Shaping a nanobody for a DUF4130 domain-containing protein

A single tryptophan sits among three tyrosines and several lysines at a mostly helical site on the target, a DUF4130 domain-containing protein. All structures and binding effects here are model predictions, and experiments could show otherwise.

Target: MIVYLYDGSFEGLLTAIYQAYYQKQKPDQILHQQEFEPSLFCQPFFIETDPVKFQKVYKAIAEKISTNALNNVFYAFLSETQGVGTLIYHYLRLGWQKGGEIDGHLSDQRVMEIQRLVQKVAGERHRMLGLLRFKELKGGLYYASFEPDYNIVALMAPHFTKRLSDQNWIIHDWKRKLAALYNRQEWLVTPLDPPKEVLLEENEGFFQDLWCQYFSSVAISGRINPRLQRQYMPVRYWRHLIEKGPENKKA

Starting nanobody: EVQLLESGGGLVQPGGSLRLSCAASGRTNDIISTAWFRQAPGKERELVSEINLFETEKYADSVKGRFTISRDNSKNTLYLQMNSLKPEDTAVYYCNAKLEWDDQSYNYWGQGTLVTVSS

Here is the predicted structure of the unmutated complex.
Amino acid sequence: MIVYLYDGSFEGLLTAIYQAYYQKQKPDQILHQQEFEPSLFCQPFFIETDPVKFQKVYKAIAEKISTNALNNVFYAFLSETQGVGTLIYHYLRLGWQKGGEIDGHLSDQRVMEIQRLVQKVAGERHRMLGLLRFKELKGGLYYASFEPDYNIVALMAPHFTKRLSDQNWIIHDWKRKLAALYNRQEWLVTPLDPPKEVLLEENEGFFQDLWCQYFSSVAISGRINPRLQRQYMPVRYWRHLIEKGPENKKA
Amino acid sequence: EVQLLESGGGLVQPGGSLRLSCAASGRTNDIISTAWFRQAPGKERELVSEINLFETEKYADSVKGRFTISRDNSKNTLYLQMNSLKPEDTAVYYCNAKLEWDDQSYNYWGQGTLVTVSS
């Protein structure tokens, strides 16, 4: 059994898919490295993330299949379902053959499973937009935390840039230790450990320091600090895909 | 299940140019890569250039900078632009398409087109 391993990023996944067509030995599975359990019957190959190969696959999905297929692949990836890398690989293999008609093949198990994951991710995003609770911290910073089943914090950010456009806010996925930050002009996603058991107001200094680290301003109105930008910036294609996705074109 | 038809071969002087074409018909949606190969008299068939599903191009060292592969997906046609031709480029040029169907790989070949480079 041949297994391709990727680093867990979307870019790494699409790089592994590129390699499946470039290598002599095709993978039976494409797994996140954290999913892999070593076995005498499995031969793993770690695929190093390559931005050029990622971009080629990303472009090919959009041009040879559809932008809808690209969005579906991204949403399915965000489900973080076990084995989703292998499912996306097989869905795309069908997609190269069917082109833009792929998502009309609703009886195909690969299409059905992708659609089911997309619906679960989109559904949780929708519910959390209404359930998320913000607390106001000192200095007019709004903070919300939650523990979603799916990786939806980045998908939620554009909604709140419109609804709370005049507020500085943080949306914090405690389960993934991942946060979206908004400074009234732009938003970003960064790793962020959950606060300790202490009261949230006791952590206000921590959040203000974090804010200044990313946004170059004590007044929480500045732009992202260029010196730190390289360390914490989301990948350009993630932000573009989210901002131009179906949910944001309705605004 | 794919048919490949080459054209554009002929006689040309050293330093000249030719453009080869390969028209594909049949199950063209299953093609995952296309390539040009050549075979000189008494020699083994060798890869000249390849373009894959993701439009990544490969060239043999002997032709880099002189030959350009391209593909028109709307016409299902593969091209090879050959510039600065040398006598060593004299060969029969074959179009190749690799297809993937039901986890199997299939290779299809054209009949070839002769390129002769001589004074």

Numbering is sequential along each chain, with no antibody scheme. Swaps are always in the binder, and the residues they touch belong to the target. Each trial is compared with the working design, the best so far, which is initially the starting nanobody.

Trial 1. The starting binder has no reliable pose to read contacts from. With p.Asn29Arg in CDR1 and p.Thr56Ser in CDR2, does it hold the target any differently?

Prediction: Yes, it holds on better, and both swaps stay. Arg29 hydrogen-bonds to the target's Gln97 backbone, while Ser56 packs against and hydrogen-bonds to Tyr18. Either anchor could help settle the pose.

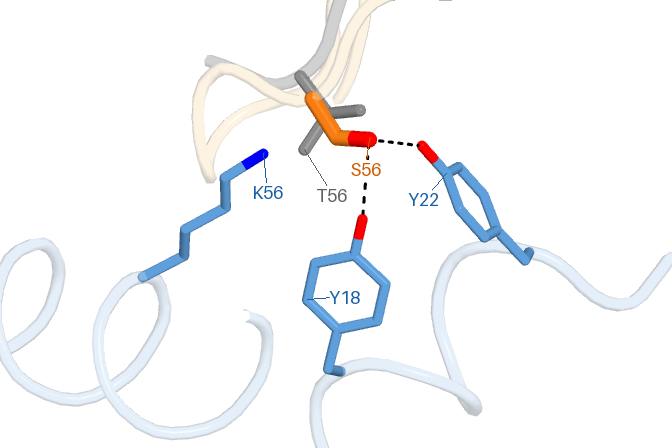
The swap p.Thr56Ser near target Tyr18, Tyr22 and Lys56, with the old side chain gray, the new one orange and target residues blue. The close-ups each come from a single predicted structure, whose polar contacts are dashed; the description keeps to bonds found in a majority of the models.

Trial 2. Binder Arg27 has no steady partner, Ser56 bonds to Tyr18, and Asp103 in CDR3 forms a salt bridge with Arg93. Do p.Arg27Glu, p.Ser56Trp and p.Asp103Thr make binding worse?

Prediction: Yes, far worse, with no dependable pose. Crowding at Tyr18 or removing the charge pair could be responsible.

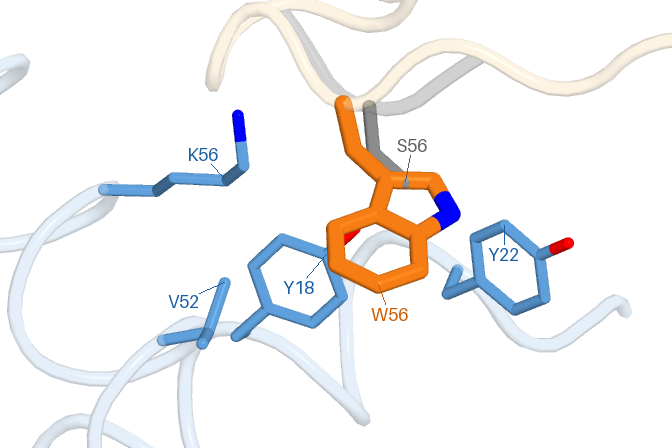
The swap p.Ser56Trp beside target Tyr18, Tyr22, Val52 and Lys56.

Trial 3. In CDR1, Asp30 grazes the target's Gln97 and Ile31 touches nothing consistently. Do p.Asp30Gly and p.Ile31Leu give a better binder?

Prediction: Yes, better, and both are kept. Gly30 forms a backbone-to-backbone hydrogen bond with Trp96, while Leu31 has no steady partner. Glycine may let the loop approach more closely, though the swaps are not tested separately.

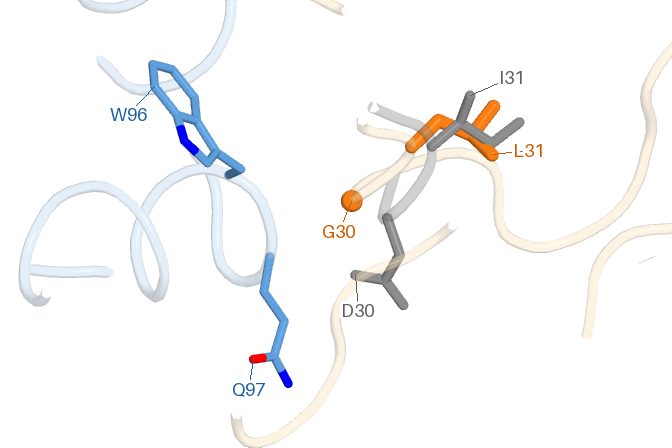
The swaps p.Asp30Gly and p.Ile31Leu near target Trp96 and Gln97.

Trial 4. Binder Arg29 lies against Gln97 and Lys98, Leu53 against Tyr21 and Trp96, and Ser56 against Tyr18. Do p.Arg29Asn, p.Leu53Phe and p.Ser56Asp change the grip?

Prediction: Yes, it weakens greatly. Phe53 additionally reaches Lys64 and Asp56 pairs with target Lys56, but Asn29 bonds only to Gln97 and Gly30 loses Trp96. The CDR1 losses might outweigh the gains.

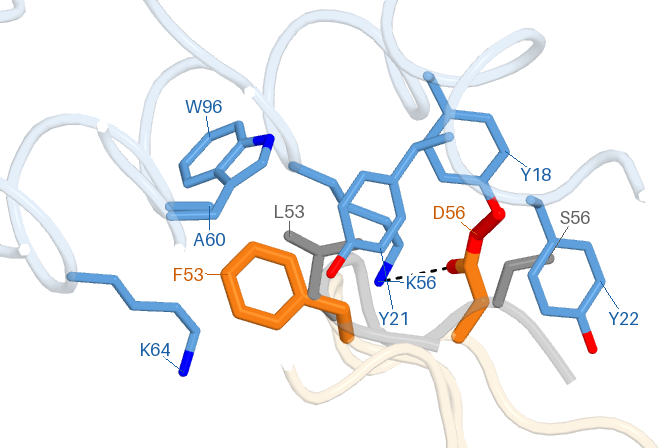
The swaps p.Leu53Phe and p.Ser56Asp amid target Tyr18, Tyr21, Lys56, Lys64 and Trp96.

Trial 5. Binder Glu55 brushes Lys56, Glu100 forms salt bridges with Lys26 and Arg93, and Trp101 rests on Gln97. Is binding worse with p.Glu55Trp, p.Glu100Arg and p.Trp101Asp?

Prediction: Yes, much worse, and the pose becomes uncertain. Arginine facing two positive residues is a plausible cause, although the other swaps may contribute.

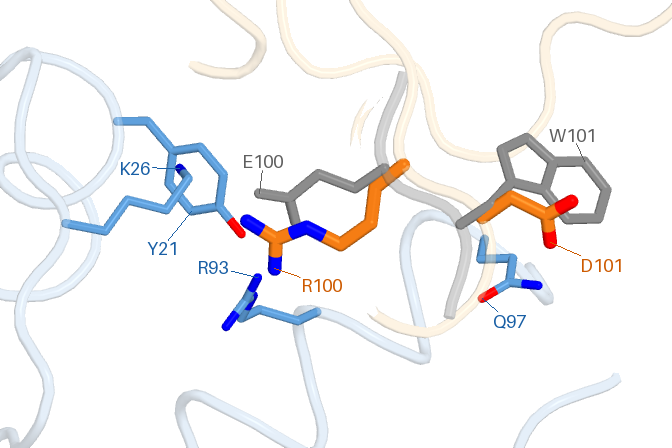
The swaps p.Glu100Arg and p.Trp101Asp laid onto the earlier pose, near target Tyr21, Lys26, Arg93 and Gln97.

Trial 6. Binder Leu53 still meets Tyr21 and Trp96, and Ser56 meets Tyr18. Are p.Leu53Phe and p.Ser56Asp an improvement when Arg29 is retained?

Prediction: No, binding is far worse. Phe53 again reaches Lys64, Asp56 pairs with target Lys56, and binder Asn52 now presses on Tyr22. These contacts do not explain the drop, but losing Arg29 evidently is not needed for it.

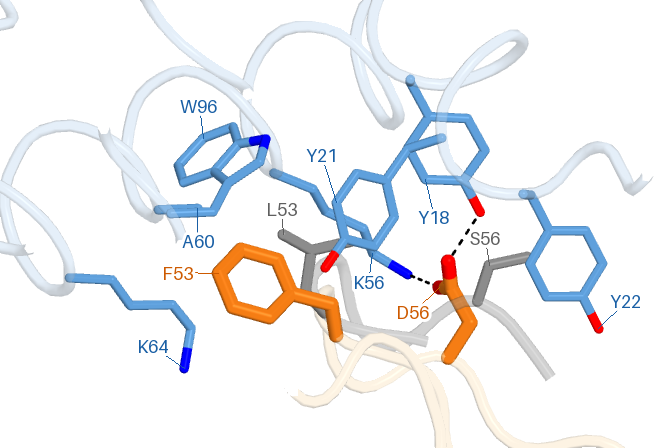
The swaps p.Leu53Phe and p.Ser56Asp with target Tyr18, Tyr21, Tyr22, Lys56, Lys64 and Trp96.

Trial 7. Binder Asn52 hydrogen-bonds to the Tyr21 backbone, Leu53 touches Tyr21 and Trp96, and Ser56 touches Tyr18. Does combining p.Asn52Gly, p.Leu53Phe and p.Ser56Asp alter the hold?

Prediction: Yes, it holds better, and all three join the working design. Gly52 only skims Tyr22, but Asp56 and the backbones of Phe53 and Phe54 now hydrogen-bond to that tyrosine. Binder Ile32 packs on it too, and Leu31's backbone bonds to Tyr21, while CDR1 lets go of Trp96 and Lys98. Glycine is the only difference from trial 6, so it earns the credit in this setting, probably by making room for Tyr22.

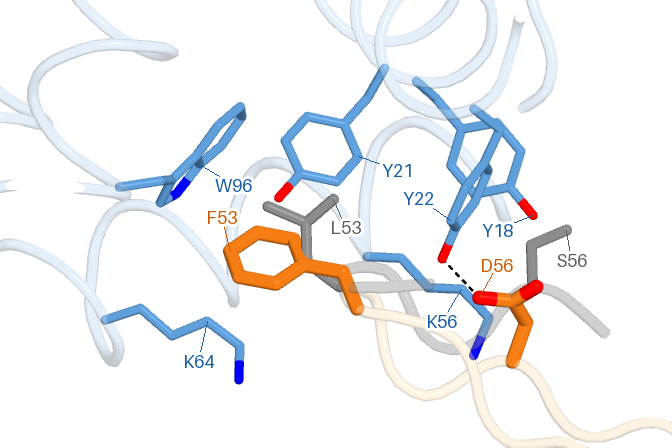
The swaps p.Leu53Phe and p.Ser56Asp among target Tyr21, Tyr22, Lys56, Lys64 and Trp96.

Trial 8. Binder Leu31 bonds to Tyr21, Phe53 packs against Tyr21, Lys64 and Trp96, and Ser105 has no steady contact. Do p.Leu31Ile, p.Phe53Met and p.Ser105Val weaken binding?

Prediction: Yes, greatly. Ile31 loses Tyr21, Met53 keeps only Tyr21 and Trp96, and Val105 grazes Lys26. Several Tyr22 contacts and the salt bridge from binder Glu55 to Lys64 vanish, suggesting a looser fit despite gains at Arg93 and Lys98.

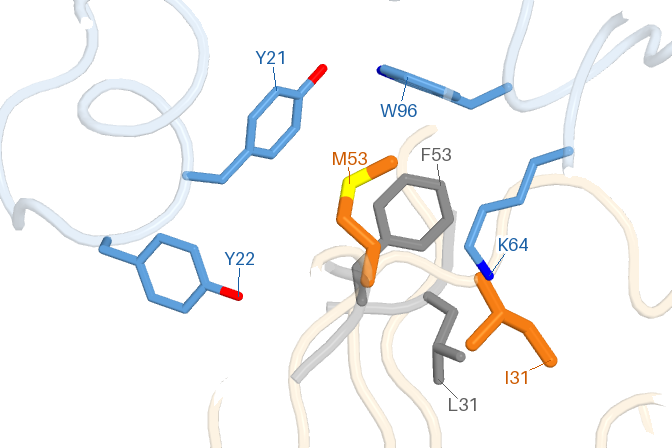
The swaps p.Phe53Met and p.Leu31Ile near target Tyr21, Tyr22, Lys64 and Trp96.

Trial 9. Binder Phe53 lies against Tyr21, Lys64 and Trp96, and Asp56 against Tyr22 and Lys56. Phe54 fills a pocket of target Tyr18, Tyr21, Tyr22, Lys56, Val57, Ala60 and Trp96. Do p.Phe53Trp, p.Phe54Leu and p.Asp56Glu improve binding?

Prediction: No, it is far worse, and no clear pose emerges. Leucine may underfill the pocket, or its enlarged neighbors may crowd the rim.

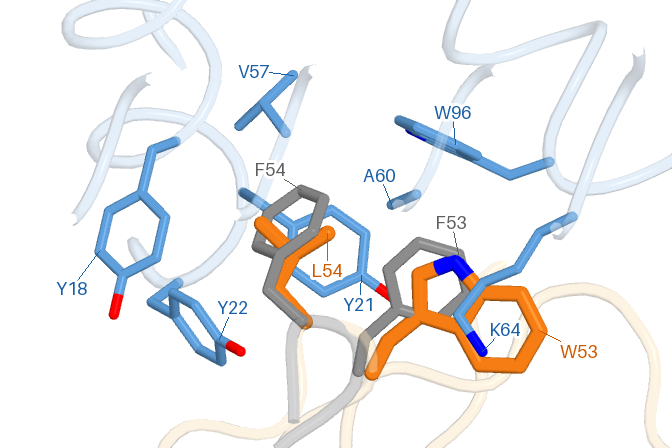
The swaps p.Phe54Leu and p.Phe53Trp with target Tyr18, Tyr21, Tyr22, Val57, Ala60, Lys64 and Trp96.

Trial 10. Binder Arg29 rests on Gln97, and Phe54 occupies the pocket. Does the hold change with p.Arg29Leu and p.Phe54Val?

Prediction: Yes, it falls sharply, leaving no trustworthy pose. Valine is probably too short to span the pocket, though losing Arg29 may also matter.

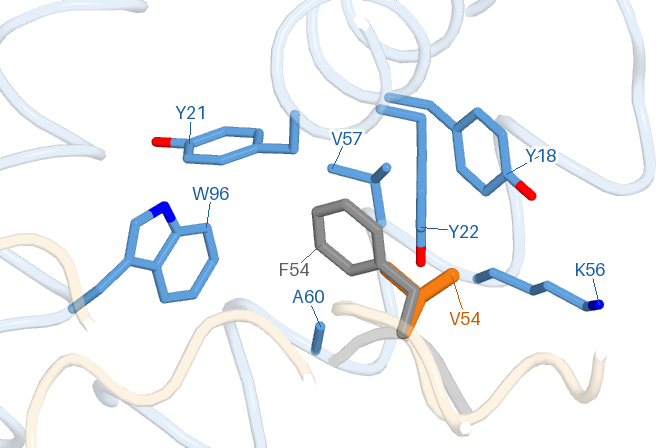
The swap p.Phe54Val amid target Tyr18, Tyr21, Tyr22, Val57, Ala60 and Trp96.

Trial 11. Binder Leu31 bonds to Tyr21 through its backbone, and Trp101 lightly touches Gln97. Is the variant with p.Leu31Ile and p.Trp101Asn a worse binder?

Prediction: Yes, by a wide margin. Neither new residue holds a contact, and Ile32 leaves the target's Tyr22. Isoleucine branches close to the backbone, which may reshape CDR1, and the tryptophan may have supported CDR3.

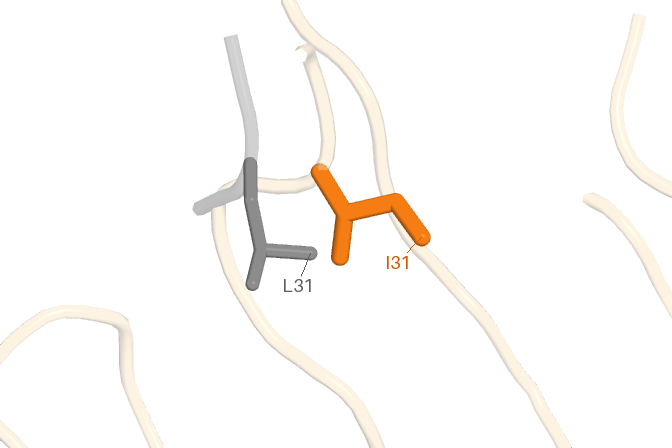
The swap p.Leu31Ile, with no target residue close enough to draw.

Trial 12. Binder Phe54 sits in the pocket, Glu55 pairs with Lys64, and Ser105 has no regular partner. Do p.Phe54Leu, p.Glu55His and p.Ser105Gly make a better binder?

Prediction: No, a far worse one with no settled pose. Giving up both the pocket's phenyl ring and an adjacent negative charge probably undermines CDR2.

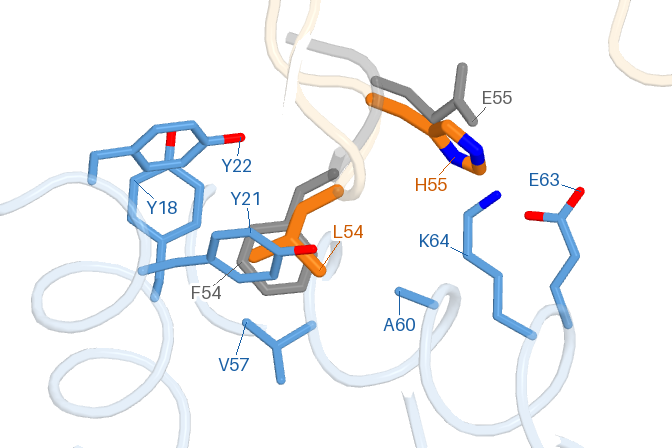
The swaps p.Phe54Leu and p.Glu55His near target Tyr18, Tyr21, Tyr22, Glu63 and Lys64.

Trial 13. Binder Gly52 skims Tyr22, Asp56 hydrogen-bonds to it, and Ser105 lacks a stable contact. Do p.Gly52Val, p.Asp56Ser and p.Ser105Gln affect the grip?

Prediction: Yes, it is much weaker, and the binder cannot be placed reliably. Serine served at position 56 earlier, so valine intruding on the space for Tyr22 is a likelier cause, though unproven.

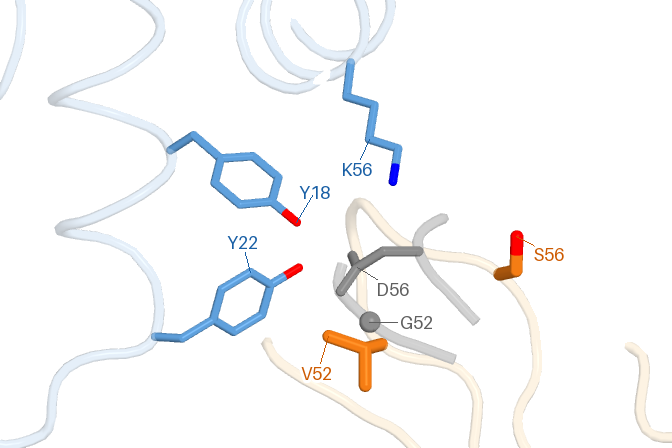
The swaps p.Asp56Ser and p.Gly52Val beside target Tyr18, Tyr22 and Lys56.

Trial 14. Binder Leu31 bonds to Tyr21, Phe54 fills the pocket, and Asp56 meets Tyr22 and Lys56. Is binding poorer with p.Leu31Tyr, p.Phe54Ile and p.Asp56Asn?

Prediction: Yes, far poorer. Tyr31 keeps the backbone bond and Ile54 touches the same pocket residues, while Asn56 moves its hydrogen bond to Tyr18. Phe53 loses Trp96 and Glu55 loses Lys64. Touching the same pocket walls may not mean filling the pocket equally well.

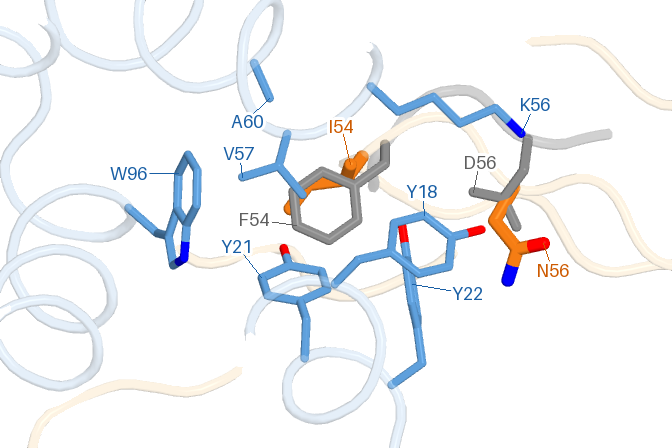
The swaps p.Phe54Ile and p.Asp56Asn among target Tyr18, Tyr21, Tyr22, Lys56 and Trp96.

Trial 15. Binder Leu31 bonds to Tyr21, and Ile32 packs against Tyr21 and Tyr22. Does exchanging them, p.Leu31Ile with p.Ile32Leu, improve binding?

Prediction: No, it is worse. Ile31 again loses its bond, and Leu32 reaches only Tyr21. The two side chains are isomers, so the position of the branch seems to matter.

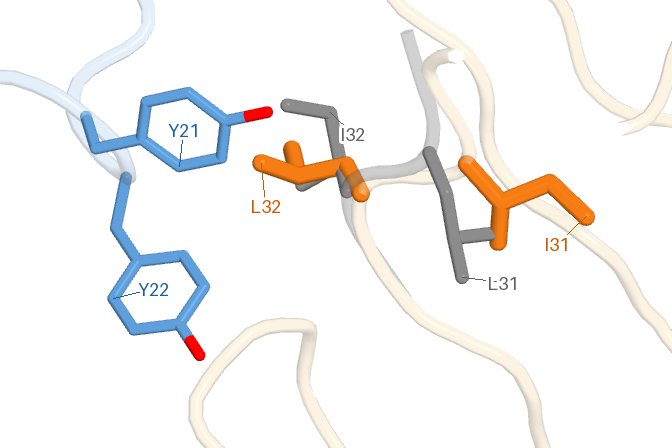
The swaps p.Ile32Leu and p.Leu31Ile beside target Tyr21 and Tyr22.

Trial 16. Binder Arg29 touches Gln97, Ile32 touches Tyr21 and Tyr22, and Gly52 grazes Tyr22. Do p.Arg29Ile, p.Ile32Val and p.Gly52Ser change the hold?

Prediction: Yes, it loosens, and the pose shifts. Ile29 and Val32 make no steady contacts, and CDR1 moves onto Lys64. Ser52 hydrogen-bonds to Tyr22, but the backbones of Phe53 and Phe54 no longer do, so even a small side chain here may displace the loop.

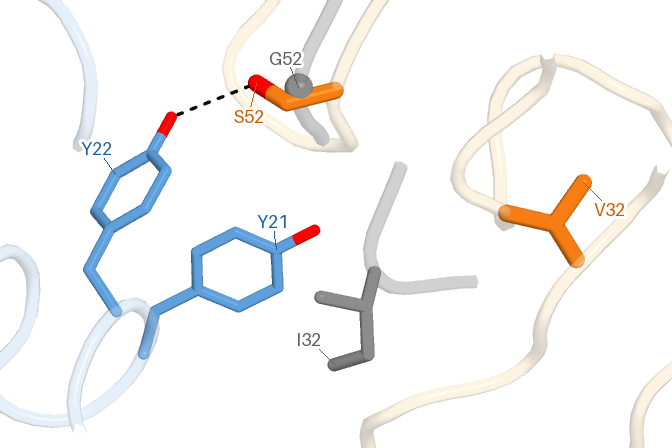
The swaps p.Gly52Ser and p.Ile32Val near target Tyr21 and Tyr22.

Trial 17. Binder Phe53 rests against Tyr21, Lys64 and Trp96, with Phe54 in the pocket. Is binding worse with p.Phe53Tyr and p.Phe54Leu?

Prediction: Yes, far worse, with no convincing pose. The added hydroxyl may fit badly, but every variant replacing Phe54 suffers heavily, which points toward the pocket even though that swap never comes alone.

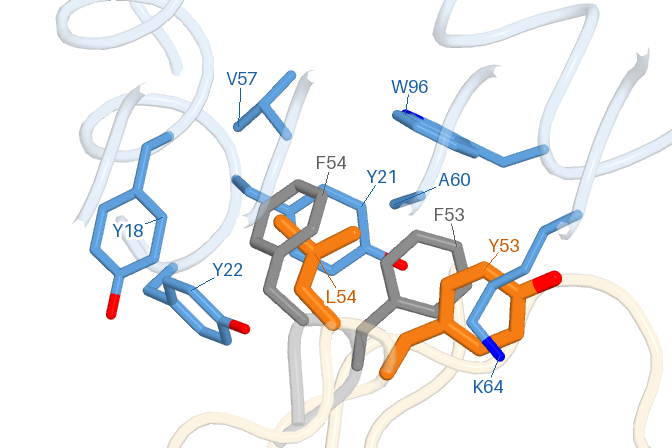
The swaps p.Phe53Tyr and p.Phe54Leu with target Tyr18, Tyr21, Tyr22, Val57, Ala60, Lys64 and Trp96.

The best design comes from trial 7 and carries p.Asn29Arg, p.Asp30Gly, p.Ile31Leu, p.Asn52Gly, p.Leu53Phe and p.Thr56Asp relative to the start. It has a confidently modelled interface and is predicted to bind far better than the starting nanobody.

Final nanobody: EVQLLESGGGLVQPGGSLRLSCAASGRTRGLISTAWFRQAPGKERELVSEIGFFEDEKYADSVKGRFTISRDNSKNTLYLQMNSLKPEDTAVYYCNAKLEWDDQSYNYWGQGTLVTVSS

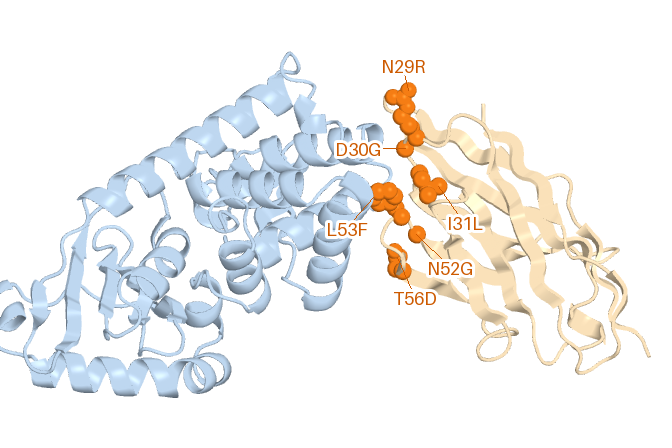
The whole final complex, with the target pale blue, the binder pale orange and side chains that differ from the start as orange spheres.

The predictions favor a binder centered on CDR2. Phe54 fills the target's tyrosine-lined pocket, Phe53 covers Tyr21, Lys64 and Trp96, and Gly52 appears to leave room for Tyr22 to bond with the loop backbone and Asp56. In CDR1, they favor Leu31 and Ile32 against the tyrosines, with Arg29 on Gln97. Acidic Glu55 and Glu100 suit the target's Lys64 and Lys26, while framework Arg71 remains an untested like charge near Lys64.

The predictions argue against smaller aliphatic side chains at binder position 54, isoleucine at 31, a positive charge at 100, and any side chain at 52 once Phe53 and Asp56 are present. Most of these lessons are inferred from swaps made together.